Researcher: The target is a DUF4102 domain-containing protein from Pseudomonadota: MSFGGNLYLLIRPQGGRYWHYHYRYGGKRKTLSLGTFPDVPIARARSRHLAARQLLAAGVDPSLSRVELRR

The starting nanobody, numbered sequentially along its chain, is: QVQLVESGGGLVQAGGSLRLSCAASGNFYSLNVMGWYRQTPGSQRELVATIARSRGTFAGNTNYVDSVKGRFTISGDNAKNTVYLQMSSLKPEDTAVYYCNLLNLYGRDDEDYNYWGQGTQVTVSS

Folding the sequences together gives this model.
């Protein structure tokens, strides 16, 4: 199920629903998981999708490993 | 929770310059995007410029809307967790409320990922 901007909800036969972002980086097709519905509702999936698109637009692969920052 | 504090807006003549600042505080993830959006009355917020933070640092990964390319420069100060928008050759069309934004890509499923400042007015007189 497509939600625009290559944001999809993947529905598995036995109940799993996953937010996927399909994109290209360095000439390769890549898929980023943005979380599981309904723990991540559409509004949060759209926010994560926007973050990933803005990272890509700035030349950063959004699939990079995360590290939590503390101040 | 993330807080964003904006400064630097004001009134300036066409052709002039302003520098906006946005200081970020709180807990946020090492992979995120900070940037500036602007809004005029009756319109939606529109992207101006973004700068990516990767592995906790601003490394010069930027993106701009076409209408500001060559006139606006976004930069980051890693030590201060602050993003700047240097605006030059300002036009009346640049008049808007400018909002700082931080978008986290990762976090717990119950956390907010999209944070906004309160906005700062930029007015460019002809």
């Amino acid at each position: 199920m497509s939600f625009g901007g290559n944001l999809y909800l993947l529905i598995r036969p036995q109940g799993g629903r996953y937010w996927h972002y399909h994109y290209r980086y360095g000439g390769k097709r890549k898929t980023l998981s943005l979380g599981t519905f309904p723990d991540v509702p559409i509004a949060r999936a759209r926010s994560r999708h926007l973050a990933a698109r803005q990272l890509l637009a700035a030349g950063v692969d959004p699939s990079l490993s995360r590290v939590e920052l503390r101040r | 929770q993330v807080q964003l504090v904006e400064s630097g807006g004001g009134l300036v003549q066409a052709g002039g310059s302003l520098r906006l600042s946005c200081a970020a505080s709180g807990n946020f993830y090492s992979l995120n995007v900070m940037g500036w959006y602007r809004q005029t009355p009756g319109s939606q917020r529109e992207l101006v410029a973004t700068i990516a933070r990767s592995r906790g640092t601003f490394a010069g990964n930027t993106n701009y809307v076409d209408s500001v390319k060559g006139r606006f420069t976004i930069s980051g100060d890693n030590a201060k967790n602050t993003v700047y928008l240097q605006m030059s050759s300002l036009k009346p069309e640049d008049t808007a409320v400018y909002y700082c934004n931080l978008l986290n890509l990762y976090g717990r499923d119950d956390e907010d990922y999209n944070y906004w400042g309160q906005g700062t007015q930029v007015t460019v007189s002809s």

All structures and effects here come from computational prediction, not measurement.

What do G56->I in the binder's CDR2 and E111->D in CDR3 do?

Modeller: The mutant ranks worse. G56 only grazes target L69, as E111 does target R44. No reliable pose emerges after the substitutions, and such marginal contacts don't explain why.

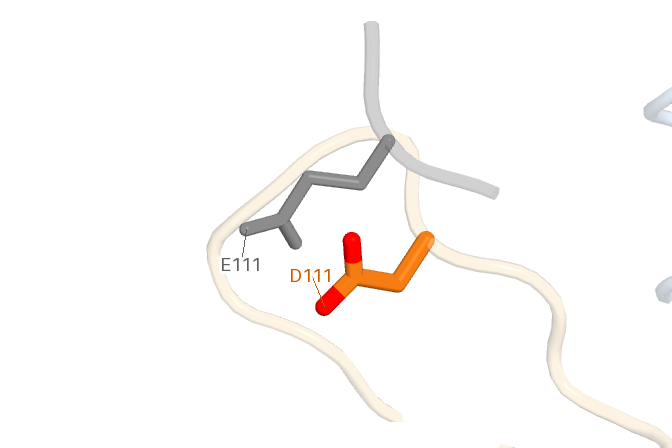
E111->D, with no target residue close enough to draw; close-ups show old side chains in gray, new ones in orange and target residues in blue. These views use one predicted model apiece and draw its polar contacts as dashes; the description keeps to bonds found in a majority of the models.

Researcher: How about L103->V with G107->V, both in CDR3?

Modeller: Predicted binding is reduced. L103 rests against L50 and A51 on the target helix, while G107 brushes target R48 and R66. Valine might reach the helix less well or restrict the loop at 107, but the mutant's pose is too uncertain to tell.

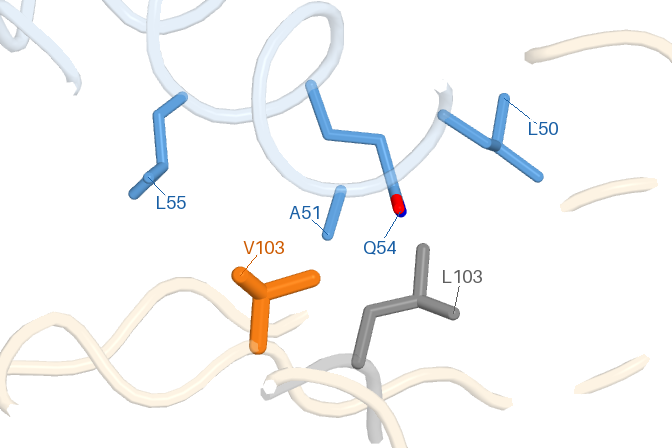
L103->V beside target L50, A51, Q54 and L55.

Researcher: And N32->D in CDR1 with Y106->L in CDR3?

Modeller: That is expected to be a weaker binder. N32 hardly meets target L55, but Y106 hydrogen bonds to the target's P62 backbone and lies against R66. Leucine has neither the ring nor the hydroxyl, a plausible cost, though there is no dependable pose to confirm it.

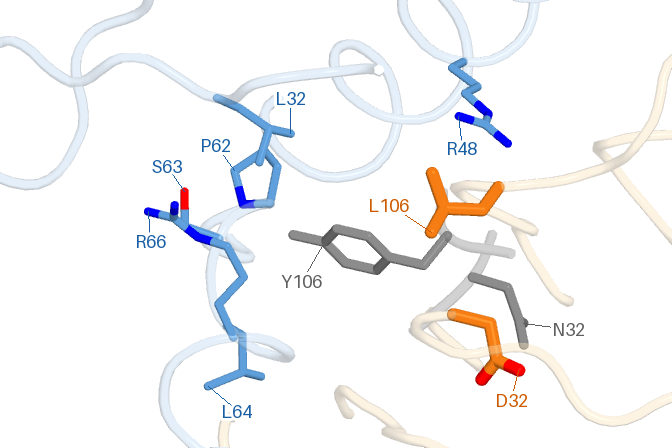
Y106->L and N32->D, with target L32, R48, P62 and R66.

Researcher: What about G56->S with E111->R?

Modeller: It ranks worse, with no trustworthy pose. Both original residues sit at the interface's edge. Arginine near target R44 could be repelled, but charge wouldn't account for the mutant with aspartate there, so the cause stays open.

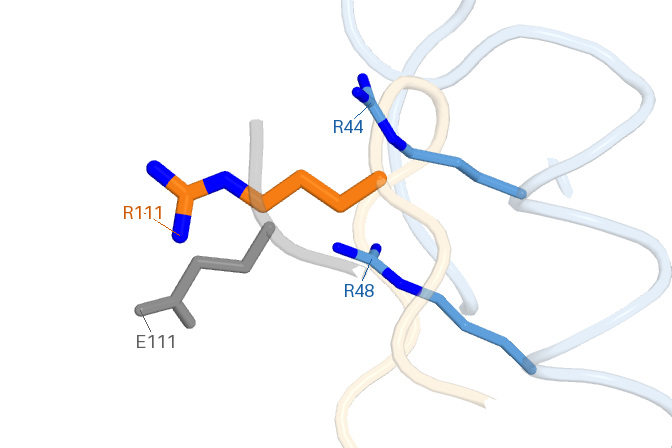
E111->R laid onto the parent's pose, near target R44 and R48.

Researcher: What happens with T50->I in CDR2 and G107->S in CDR3?

Modeller: Predicted binding is improved. T50 scarcely reaches target Q54, whereas the larger isoleucine packs against it. Serine adds a polar group at 107 and hydrogen bonds to target R44. Framework residues Y37 and N63 gain hydrogen bonds to target Q54 and the A57 backbone. Binder Y113 trades target R48 for S47, and Y106 leaves R66. Either substitution could be responsible, and both enter the parent sequence.

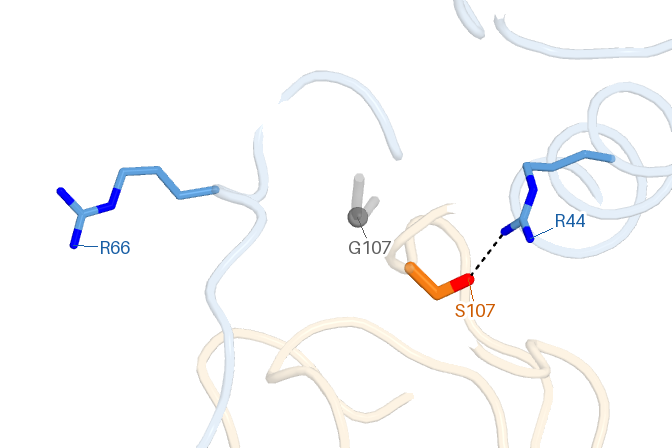
G107->S with target R44 and R66.

Researcher: From that parent, what about S54->V in CDR2 with L103->I?

Modeller: Predicted binding is essentially unchanged. Valine settles against target V60, which serine only skims, and isoleucine covers target L50 and A51 as leucine does. Binder S107 gains a backbone hydrogen bond to target R48, but N63 loses its bond to A57 and L105 loses contact with L55. Gains and losses may cancel, and the parent stays.

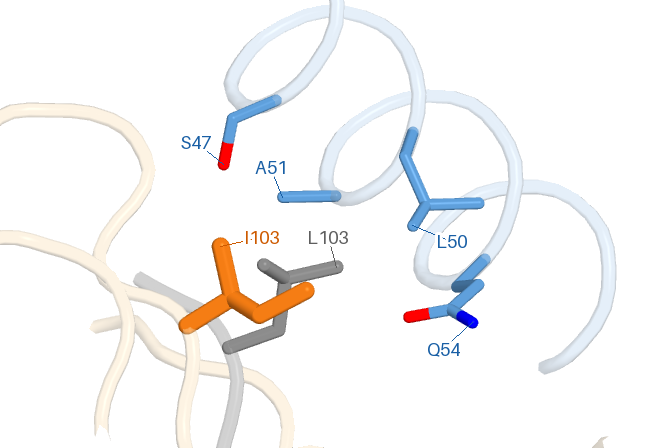
L103->I with target S47, L50, A51 and Q54.

Researcher: And two acidic substitutions, I50->E and G56->D?

Modeller: The pair is expected to hurt. The binder adopts a different pose, with E50 forming salt bridges to target R44 and R48 in place of isoleucine's packing on Q54. Position 56 has no lasting contact either way. The new charge pairs apparently don't make up for leaving the original arrangement.

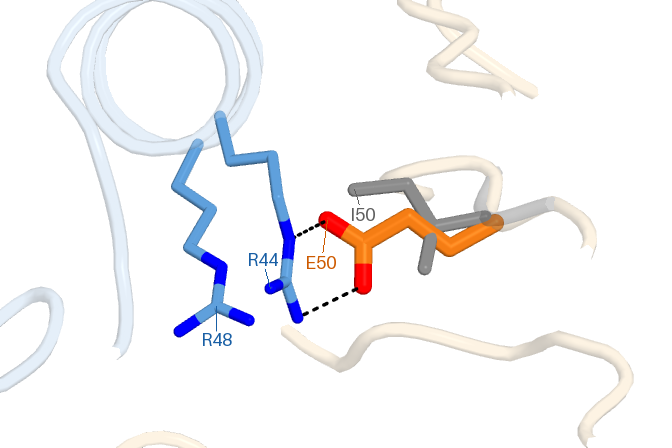
I50->E with target R44 and R48, the old binder laid onto the new pose.

Researcher: How does S30->T in CDR1 with S54->N fare?

Modeller: It is predicted to bind more weakly. In this parent, S30 hydrogen bonds to the backbone of target E68, while threonine barely reaches that residue. Its extra methyl may hinder a close approach. Position 54 stays marginal beside target V60. Binder Y106 regains target R66, but N63 and S107 lose their bonds to A57 and R44.

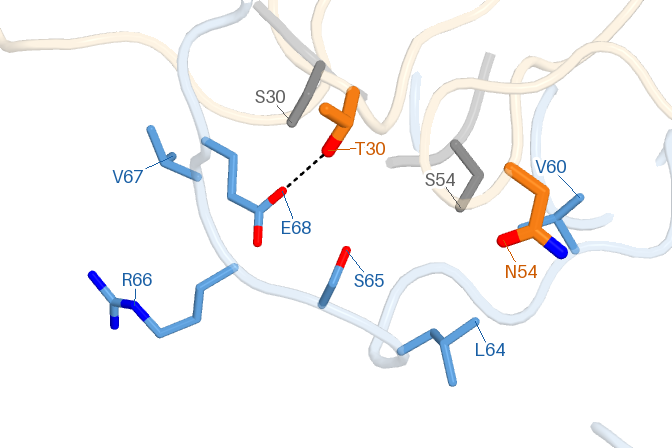
S30->T and S54->N, with target V60, V67 and E68.

Researcher: What about I50->S with Y113->L in CDR3?

Modeller: This mutant ranks worse. Serine largely gives up isoleucine's contact with target Q54. Y113 lies against target R44 and S47, while leucine just brushes S47. Both smaller side chains seem to cover the helix less well. Binder L103 and L105 pick up target Q54 and S65, but the N63 and S107 hydrogen bonds disappear again.

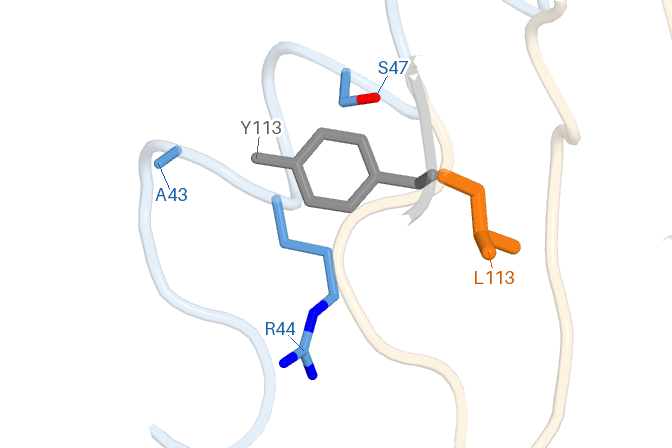
Y113->L with target A43, R44 and S47.

Researcher: And S30->Y with R55->I in CDR2?

Modeller: Predicted binding is greatly reduced, and no credible pose remains. Binder R55 has no consistent target contact, whereas S30 bonds to the target's E68 backbone. A bulky ring may not fit there, although an indirect effect of replacing R55 is also possible.

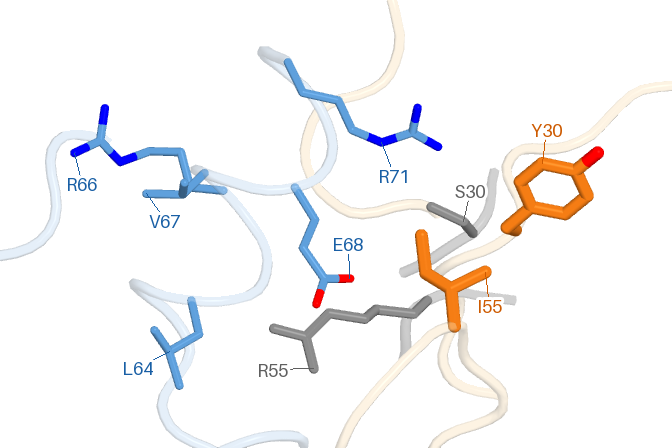
S30->Y and R55->I, with target R66, V67, E68 and R71.

Researcher: What do L103->R and D109->L do in CDR3?

Modeller: The mutant ranks far better. Arginine keeps leucine's packing on target L50 and A51 and adds a hydrogen bond to S47, as suits a long side chain with a polar tip. L109 gives up aspartate's salt bridge to target R44, but packs against D39 and R44 and bonds to R44 through its backbone. Removing a negative charge near D39 may also help.

In CDR1, F28 and S30 gain backbone pairing with target L69 and V67, and Y29 meets E68. Both substitutions join the parent sequence, with their separate shares unknown.

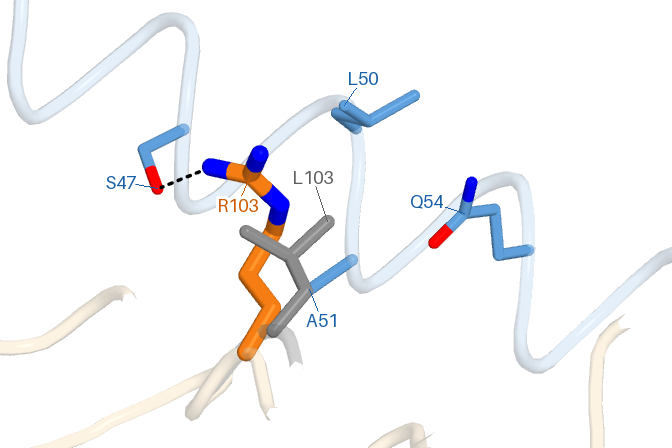
L103->R with target S47, L50, A51 and Q54.

Researcher: With those in place, what about S30->Q and I50->Q?

Modeller: That is expected to be a much weaker binder. Q30 still touches target V67 and L69 but loses serine's hydrogen bonds to the V67 backbone. Q50 keeps the packing on target Q54 and adds hydrogen bonds to it, while binder L31 and N61 lose their contacts with target L64 and V60. The new bonds at 50 don't appear to offset the losses.

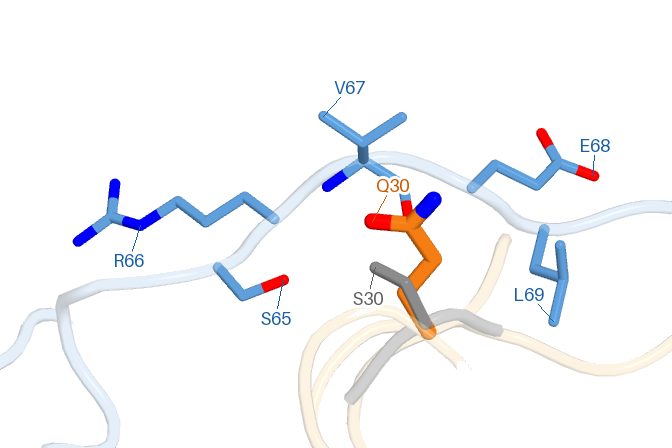
S30->Q beside target S65 through L69.

Researcher: How about F28->V in CDR1 with Y106->R?

Modeller: It ranks far worse. F28 pairs with the target's L69 backbone and leans on R71, whereas valine makes no stable contact. In this parent, Y106 bonds to the target's S33 backbone and packs against L34, R48 and R66. Arginine merely grazes S65, perhaps unsuited to such positive surroundings. Binder Y29 and S30 also lose their hold on target E68 and V67.

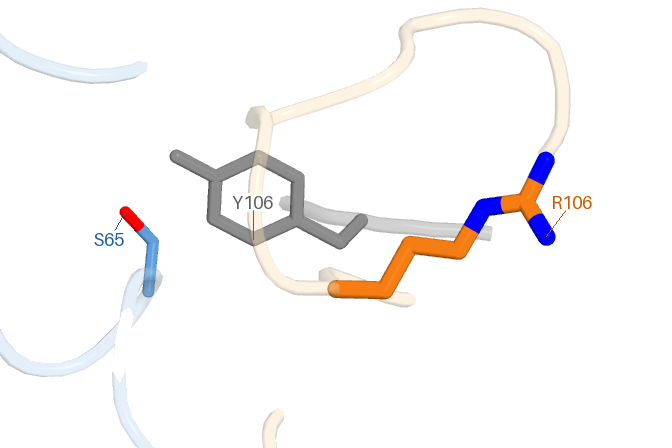
Y106->R with target S65, the old binder laid onto the new pose.

Researcher: And L109->N with E111->Q?

Modeller: The mutant is predicted to bind far more weakly. L109 packs against target D39 and R44, and both original residues bond to R44 through their backbones. Neither replacement keeps a steady contact, and CDR1 loses its backbone pairing too. Removing E111's charge near target E68 might look attractive, but any benefit seems outweighed by this part of CDR3 letting go.

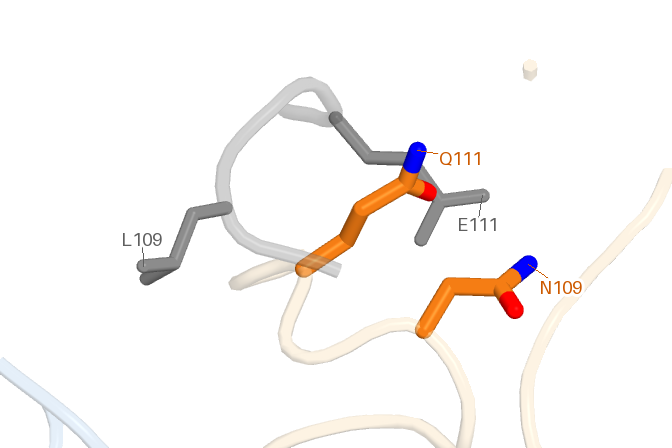
L109->N and E111->Q, the old binder laid onto the new pose, with no target residue close enough to draw.

Researcher: What if L109->N comes with G56->D instead?

Modeller: That is also expected to hurt badly. G56 only skims target L69, and the mutant has no reliable pose. Two large declines sharing N109 suggest that leucine's packing on target D39 and R44 matters, though every mutant altering G56 has also ranked worse.

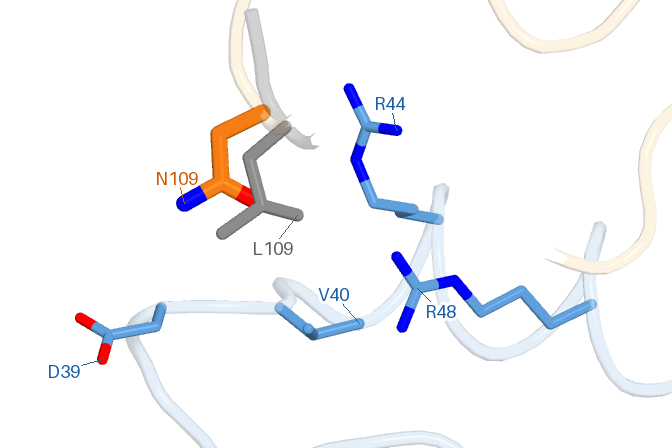
L109->N with target D39, V40, R44 and R48.

Researcher: What about S30->G with R103->L?

Modeller: Predicted binding falls sharply. Leucine keeps the contact with target L50 and A51 but lacks arginine's bond to S47. Glycine loses serine's bonds to target V67, and binder F28 and Y29 lose their backbone pairing with L69 and packing on E68. Binder S54 and Y106 form new bonds to target E68 and P62, apparently without compensating. Since CDR1 changes too, this doesn't isolate arginine's value.

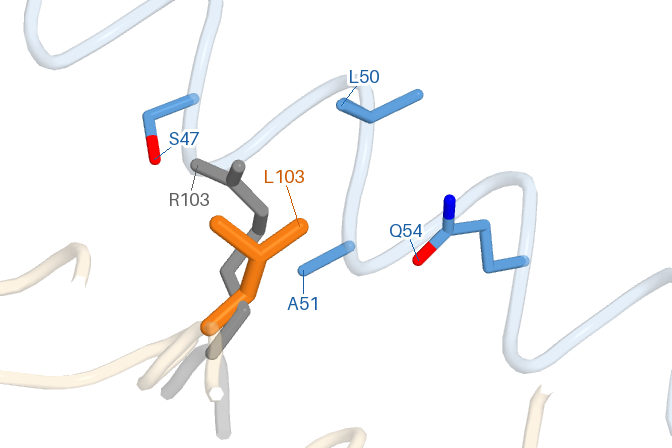
R103->L with target S47, L50, A51 and Q54.

Researcher: And R103->V with R108->E in CDR3?

Modeller: It ranks far worse, without a dependable pose. Valine cannot supply R103's hydrogen bond to target S47. R108 bonds to target R44 through its backbone and forms a salt bridge with E68, which glutamate would be expected to repel. Either change could contribute.

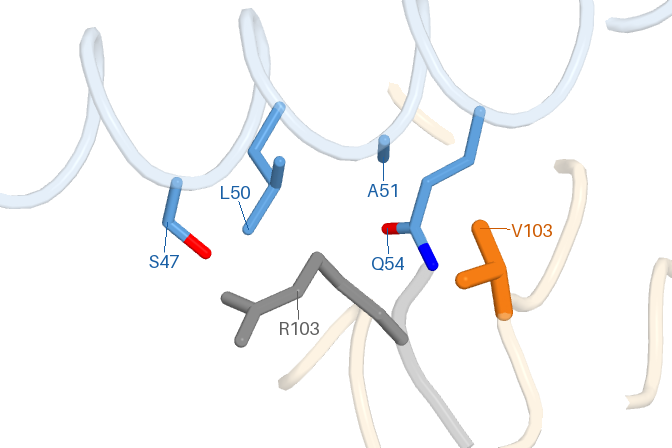
R103->V with target S47, L50, A51 and Q54.

Researcher: Which design comes out best, and what does this target want?

Modeller: The design carrying T50->I, L103->R, G107->S and D109->L ranks far better than the start and has a confidently predicted interface: QVQLVESGGGLVQAGGSLRLSCAASGNFYSLNVMGWYRQTPGSQRELVAIIARSRGTFAGNTNYVDSVKGRFTISGDNAKNTVYLQMSSLKPEDTAVYYCNLRNLYSRLDEDYNYWGQGTQVTVSS

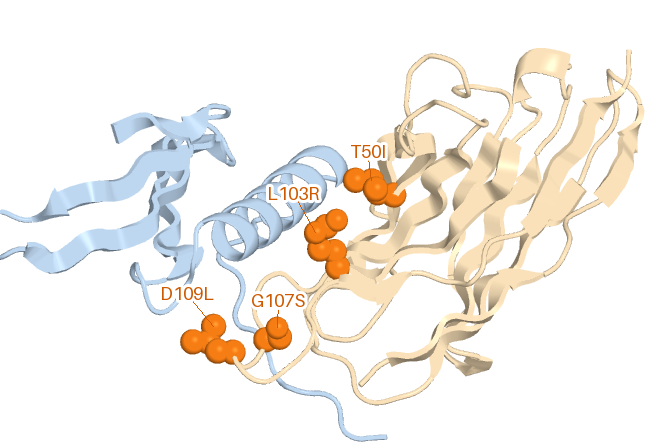
The whole final complex, with the target pale blue, the binder pale orange and side chains that differ from the start as orange spheres.

The predictions favor covering the target helix with nonpolar surface bordered by hydrogen bonds. Binder V33 and L105, never varied, lie against target L55, while I50 and Y37 meet Q54, and N61 and N63 bond to the backbone at the helix's end. Position 103 appears best served by arginine, which both packs and reaches target S47.

Around target R44, the favored binder has serine at 107, leucine at 109 and tyrosine at 113. Tyrosine also suits 106, between target L34, R48 and R66, and a positive residue at 108 complements target E68. Along the target's V67 to L69 stretch, the predictions favor aromatic F28 and small, polar S30, with their backbone pairing intact.

They disfavor replacing S30 or G56, losing the aromatic rings, or putting polar residues at 50, valine at 103 or asparagine at 109. An added salt bridge or hydrogen bond is not enough when the surrounding fit is lost. Because every substitution comes paired with another, these single-position preferences remain inferences.